User: Which surface of the putative transcriptional regulatory protein YedW from Legionella does this minibinder cover?

Target: MNKKYILLIEDNESIRKSLVWALEEESYPIITASNGKLALNLLEKEPLPSLIILDLMMPEMDGWTFRDQQKRNARTREIPTIITSARNRLDEILHHFPNELLLPKPFDMNHLLAIIEQKISFN

Starting binder: SPLALFRAIPAFQAAVDKLPTLEEWQAAHERHKAALRKELEDLGDEEIDDKLELFDNFADWIIRRKQRQ

Predicted complex (target, then binder):
Amino acid sequence: MNKKYILLIEDNESIRKSLVWALEEESYPIITASNGKLALNLLEKEPLPSLIILDLMMPEMDGWTFRDQQKRNARTREIPTIITSARNRLDEILHHFPNELLLPKPFDMNHLLAIIEQKISFN
Amino acid sequence: SPLALFRAIPAFQAAVDKLPTLEEWQAAHERHKAALRKELEDLGDEEIDDKLELFDNFADWIIRRKQRQ
């Protein structure tokens, strides 16, 4: 039986911990990475996450670099990925990644949870 | 503090859990937002605004959950 979890990639400690708190309140299994390098290391191990939540503006390795590496790897390219970013960056993101699932910050928790439920079955 | 948002959200939940009405939950929202703003006063205005908007989104989610109970 596959163990299903969400990988949250977010460098801001308070945002990361706030999201972990909220997702655990909804009973979602969640693992975190504070930067893209740590996230890529996690993706070398099994099981792979069922969904990735990615902040594109991480300082150590920005989300653009992580997403590019994810898409180049056959093991990881199909993992559903929600991309979060500042609202003023949406046009730039759509120019580089026209078909991404975007959730602008500050995102609506009910909208996030609806997307998660749509993309993942945890039964 | 880098943890101010993380602490503010559960603190607001705890306050809402002790209060009986939507009006009181909305008043608590404003009080906790004001307290969070004060904890963030050393940040730039744009960063403060971003974190307060995140707090508002979490607070709205908490209130909606409470209403469903």
């Amino acid at each position: 039986m596959n163990k299903k979890y969400i990988l949250l990639i977010e460098d801001n400690e308070s945002i990361r911990k706030s999201l972990v708190w909220a997702l655990e309140e909804e009973s979602y299994p969640i693992i975190t990475a504070s930067n893209g390098k740590l996230a890529l290391n996690l993706l070398e191990k099994e099981p792979l996450p069922s969904l990735i939540i990615l902040d594109l503006m991480m300082p150590e390795m920005d989300g653009w670099t992580f997403r590019d590496q994810q898409k180049r790897n056959a093991r990881t390219r199909e993992i559903p990925t929600i991309i979060t970013s500042a609202r003023n960056r949406l046009d730039e993101i759509l120019h580089h990644f026209p078909n991404e699932l975007l959730l602008p910050k500050p995102f609506d928790m009910n909208h996030l949870l609806a997307i998660i439920e749509q993309k993942i079955s945890f039964n | 503090s880098p943890l101010a948002l993380f602490r503010a959200i559960p603190a607001f939940q705890a306050a809402v859990d002790k209060l009986p009405t939507l009006e009181e939950w909305q008043a608590a929202h404003e009080r906790h937002k004001a307290a969070l703003r004060k904890e963030l006063e050393d940040l730039g205005d744009e960063e403060i605004d971003d974190k307060l908007e995140l707090f508002d989104n979490f607070a709205d989610w908490i209130i909606r959950r409470k209403q469903r109970q």

Model: It covers the target helix running from E13 to E26 and the neighboring stretch from P106 to L113, using its first and third helices and its N-terminal loop. All structures and outcomes here come from computation, with nothing measured in a laboratory.

User: What does changing the binder from L to N at position 3 do?

Model: This loop leucine rests against the target's E13 and K17. Computed binding goes up, making this candidate the running best. Asparagine only grazes that patch, while the binder's E53 gains a salt bridge to the target's R87. A small polar residue may suit this charged edge better than leucine.

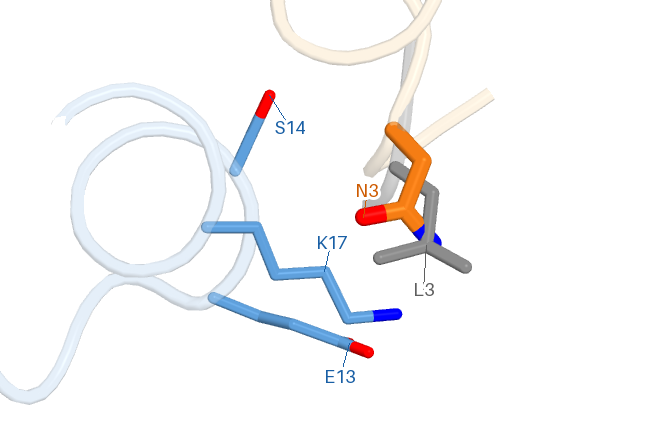
L to N at position 3, with the old side chain gray, the new one orange and target residues E13, S14 and K17 blue. Dashes in these pictures mark polar contacts in a single prediction; the description keeps to bonds found in a majority of the models.

User: And L to V at position 54?

Model: In helix 3, this leucine meets the target's I15, P106 and F107. The modelled interaction gets weaker, so leucine stays. Valine just brushes P106 and is probably too short to fill this hydrophobic patch.

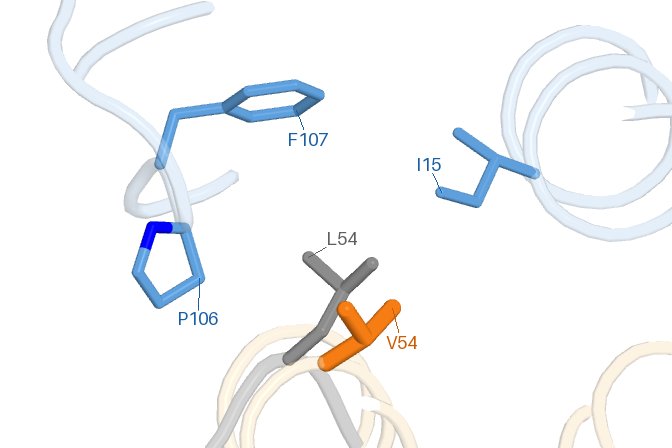
L to V at position 54, beside target I15, P106 and F107.

User: What about R to T at position 64?

Model: This helix 3 arginine has only light contact with the target's N110. The predicted loss is large, and the change is dropped. The candidate cannot be placed reliably on the target, so contacts offer no explanation.

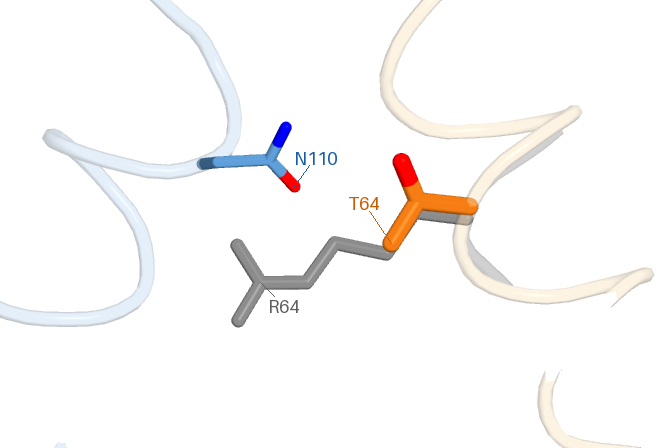
R to T at position 64, overlaid on the earlier design's pose near target N110.

User: How does W to Y at position 61 fare?

Model: This helix 3 tryptophan lies among the target's W21, A22, E25, M109 and L113 and hydrogen-bonds to E26. The candidate comes out far behind in the prediction. Tyrosine keeps the hydrogen bond but loses A22 and E25, suggesting that the site needs the broader indole ring.

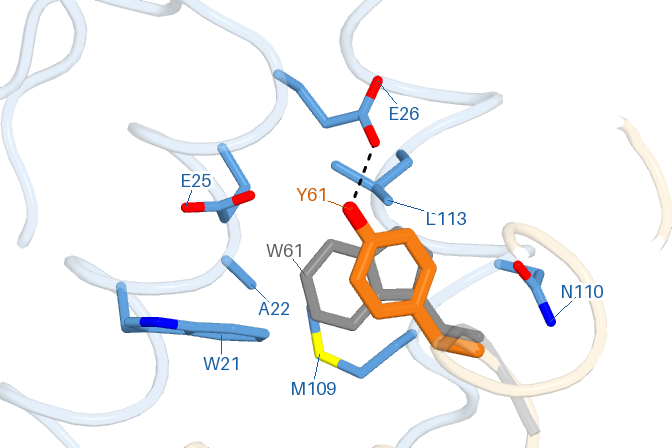
W to Y at position 61, among target W21, A22, E25, E26, M109 and L113.

User: What about Q to K at position 13 with N to S at position 57?

Model: The helix 1 glutamine leans on the target's W21. The helix 3 asparagine touches the target's F107 and D108, hydrogen-bonding to the F107 backbone. The pair brings a predicted gain and joins the running best. Lysine still meets W21, while serine bonds to the backbones of both F107 and M109. Its small hydroxyl may fit this loop well, but neither change can be credited separately.

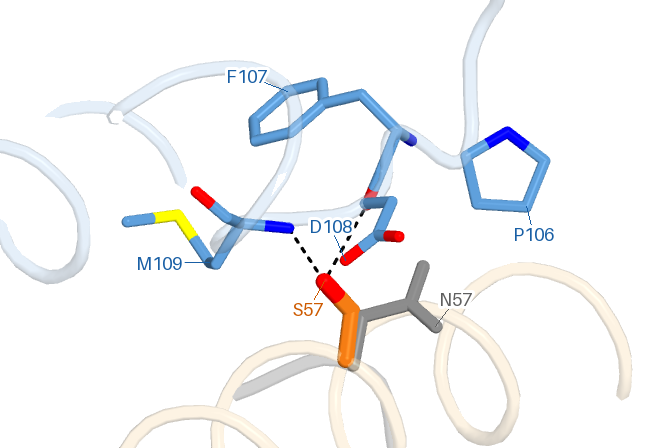
N to S at position 57, beside target P106, F107, D108 and M109.

User: And F to Y at position 6?

Model: This helix 1 ring lies against the target's K17, and its backbone bonds to the target's S14. Computed binding is about level, so phenylalanine stays. Tyrosine makes the same contacts, its hydroxyl apparently adding little.

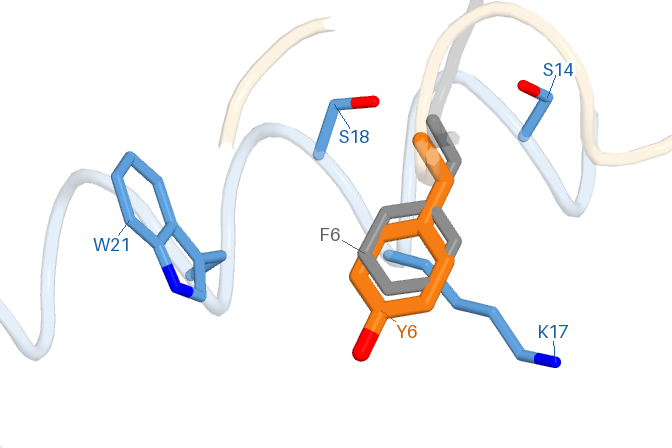
F to Y at position 6, near target S14, K17, S18 and W21.

User: What comes of D to S at position 60 with R to H at position 65?

Model: Both sit in helix 3, where aspartate skims the target's N110 and arginine forms salt bridges with the target's E25 and E26. The pair is predicted to impair binding and is set aside. Serine gains a hydrogen bond to N110, but histidine hardly reaches E26. Lost charge pairing is the likely cost, though the changes are not separated.

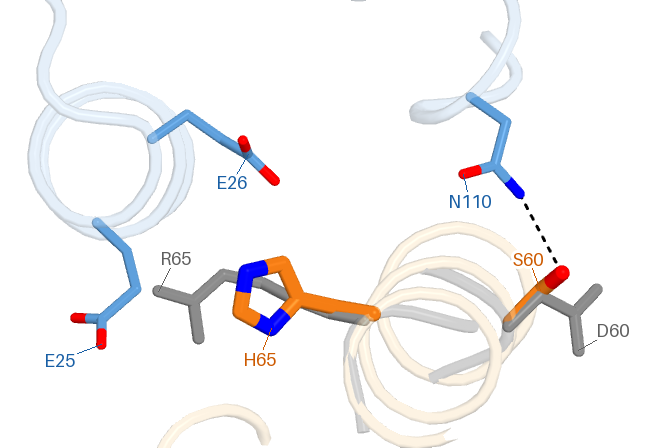
D to S at position 60 and R to H at position 65, with target E25, E26 and N110.

User: How about S to E at position 57?

Model: Serine holds the target's backbone at F107 and M109. Computed binding goes down sharply, so serine remains. Glutamate presses against F107 and D108 without those hydrogen bonds, and its negative charge probably repels the target's D108.

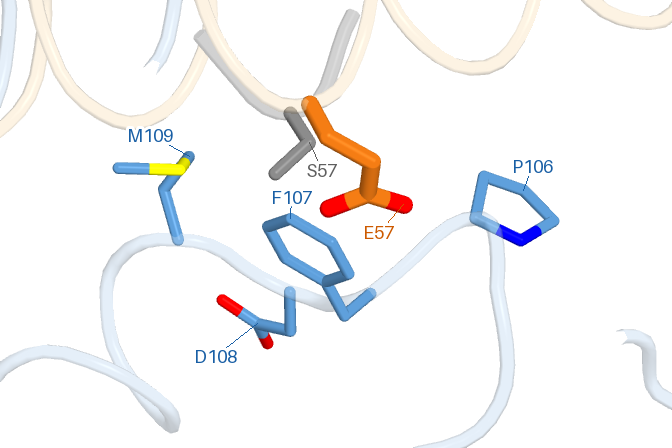
S to E at position 57, beside target P106, F107, D108 and M109.

User: What does L to Y at position 5 do?

Model: This helix 1 leucine only brushes the target's S14 and S18. The modelled interaction gets much weaker. Tyrosine bonds to the target's backbone at S14 and I15, but the binder's F6 loses its bond to S14, and the binder's P10 leaves the target's W21. The bulky ring may push helix 1 out of place.

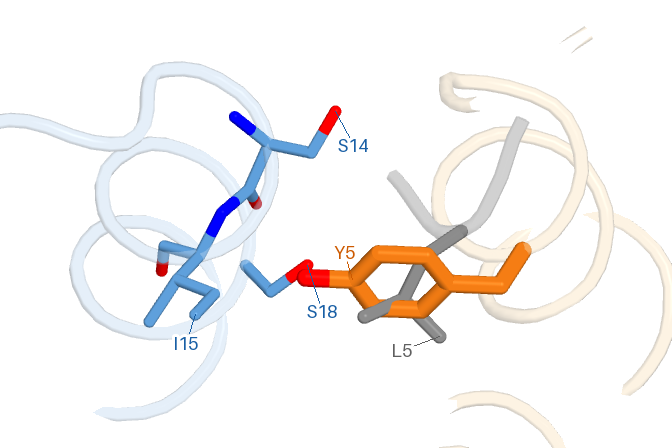
L to Y at position 5, near target S14, I15 and S18.

User: And P to M at position 10?

Model: This helix 1 proline sits against the target's W21. The candidate comes out ahead in the prediction and becomes the running best. Methionine keeps that contact, and the binder's F6 now reaches the target's S18. A flexible, helix-friendly hydrophobic residue may help the helix settle against the target.

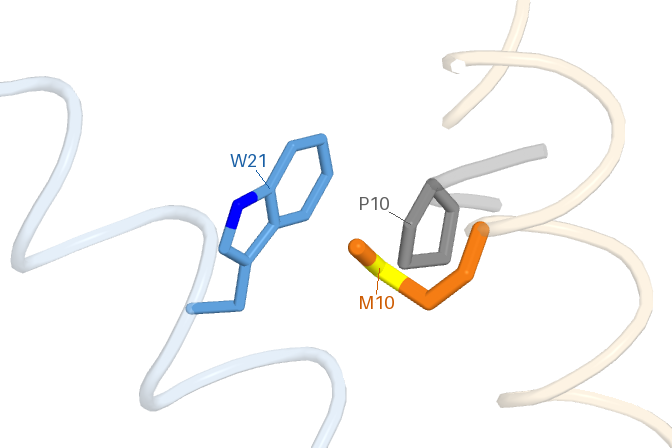
P to M at position 10, beside target W21.

User: What about N to R at position 3 with L to S at position 5?

Model: Asparagine now rests on the target's E13, and leucine grazes the target's S14 and I15. The result is a predicted loss, so neither change is kept. Arginine forms a salt bridge with E13 but approaches the target's positive K17, while serine scarcely meets S14. The binder's L54 also loses the target's P106 and F107. Repulsion or lost packing could be responsible, arising from either change.

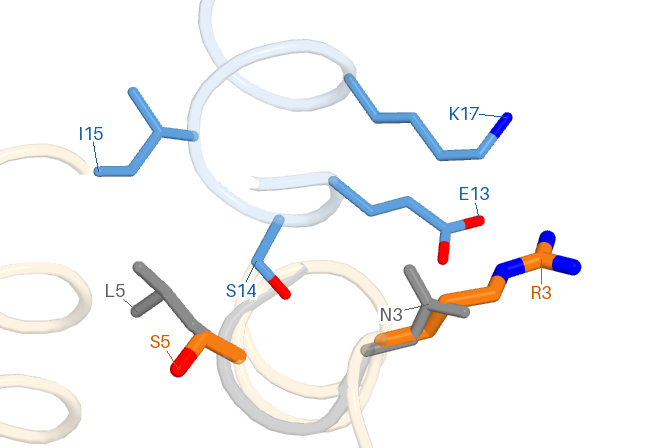
N to R at position 3 and L to S at position 5, with target E13, S14, I15 and K17.

User: How does P to I at position 2 fare?

Model: This loop proline makes faint contact with the target's S14. The prediction hardly moves, and proline stays. Isoleucine only skims the target's E13 and S14, probably too peripheral to matter.

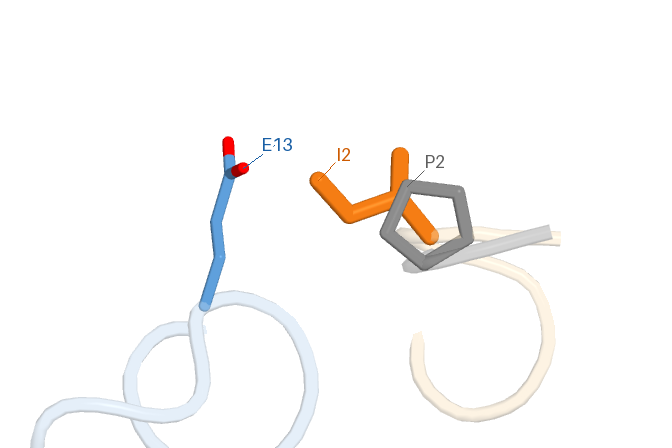
P to I at position 2, near target E13.

User: And K to P at position 13?

Model: Lysine lies along the target's W21. The change is predicted to impair binding greatly. Proline almost loses that contact and, lacking a backbone amide hydrogen, may distort helix 1.

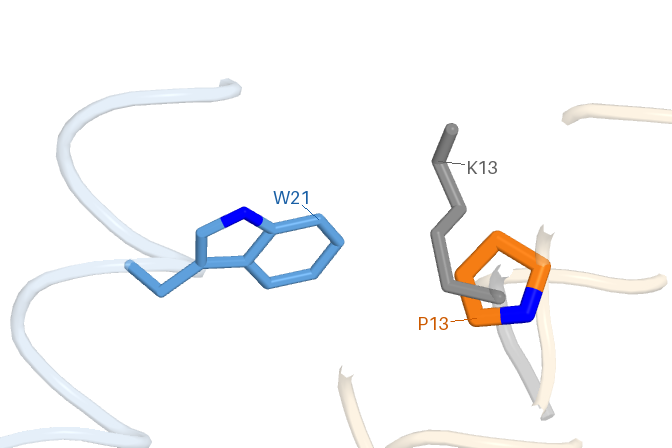
K to P at position 13, beside target W21.

User: What about F to H at position 6?

Model: Phenylalanine now touches the target's K17 and S18, with its backbone bonded to S14. The modelled interaction is essentially unchanged, and the running best stands. Histidine keeps S14 and K17 and hydrogen-bonds to S18. Like tyrosine, it preserves the backbone bond, which may matter more than the type of ring.

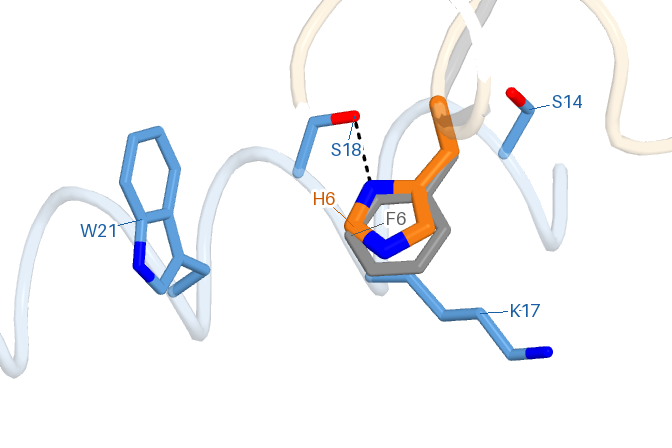
F to H at position 6, near target S14, K17, S18 and W21.

User: What does I to F at position 9 do?

Model: This helix 1 isoleucine nestles against the target's W21. Computed binding goes down steeply, so isoleucine stays. Phenylalanine keeps W21 and adds S18, while the binder's L54 loses the target's P106. Crowding is possible, but the contacts do not explain so large a loss.

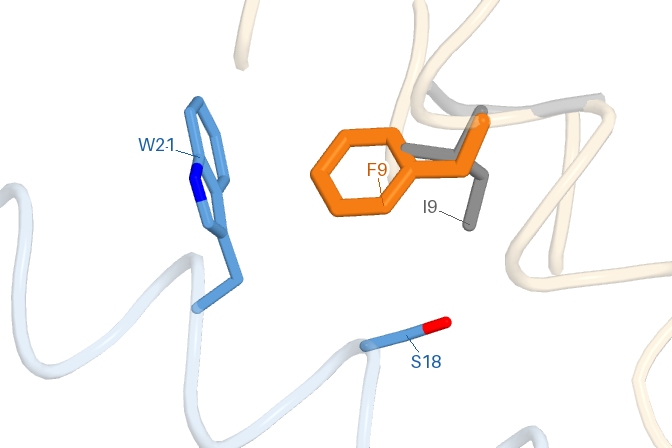
I to F at position 9, beside target S18 and W21.

User: How about F to L at position 58?

Model: This helix 3 ring covers the target's S18, L19, A22 and M109. The candidate roughly ties in the prediction and is not adopted. Leucine retains only S18 and M109, but new packing by the binder's L5 and F6 may compensate.

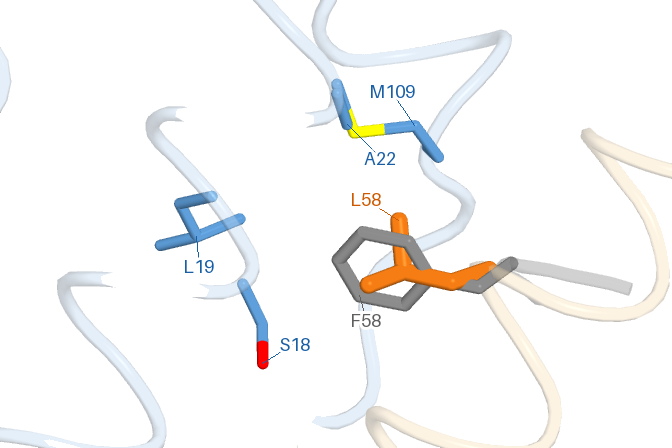
F to L at position 58, among target S18, L19, A22 and M109.

User: And F to L at position 12 with H to R at position 29?

Model: These residues, in helices 1 and 2, make no lasting contact with the target. Computed binding holds about steady, and both originals stay. The replacements also lie off the interface, which probably explains it.

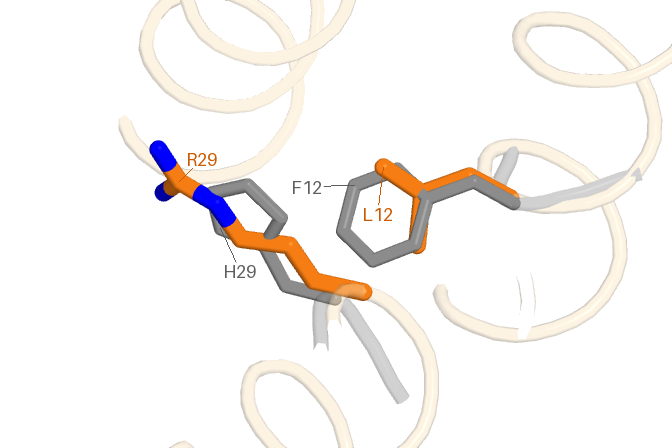
F to L at position 12 and H to R at position 29, with no target residue near enough to draw.

User: Which design is best overall?

Model: It carries L to N at position 3, P to M at position 10, Q to K at position 13 and N to S at position 57. It comes out far ahead of the start in the prediction, with a confidently modelled interface.

Its sequence: SPNALFRAIMAFKAAVDKLPTLEEWQAAHERHKAALRKELEDLGDEEIDDKLELFDSFADWIIRRKQRQ

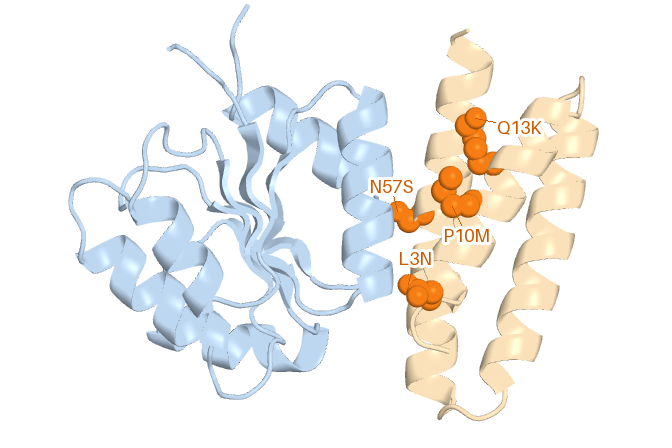
The whole final complex, with the target pale blue, the binder pale orange and side chains that differ from the start as orange spheres.

User: What does this target want from a binder?

Model: The predictions favor a hydrophobic face on helix 3: leucine at 54 for the target's I15, P106 and F107, phenylalanine or leucine at 58, and tryptophan at 61 spanning the target's W21 and M109. Around it, they favor a small neutral hydrogen-bonding residue at 57, arginine at 64, and probably arginine at 65 facing the target's E25 and E26.

On helix 1, isoleucine at 9, methionine at 10 and a long side chain at 13 surround the target's W21. Position 6 accepts several rings, and loop position 3 favors asparagine over leucine. The predictions argue against shrinking 54 or 61, placing an acid at 57 beside the target's D108, putting proline at 10 or 13, or adding bulky rings at 5 or 9, even when those rings make new contacts.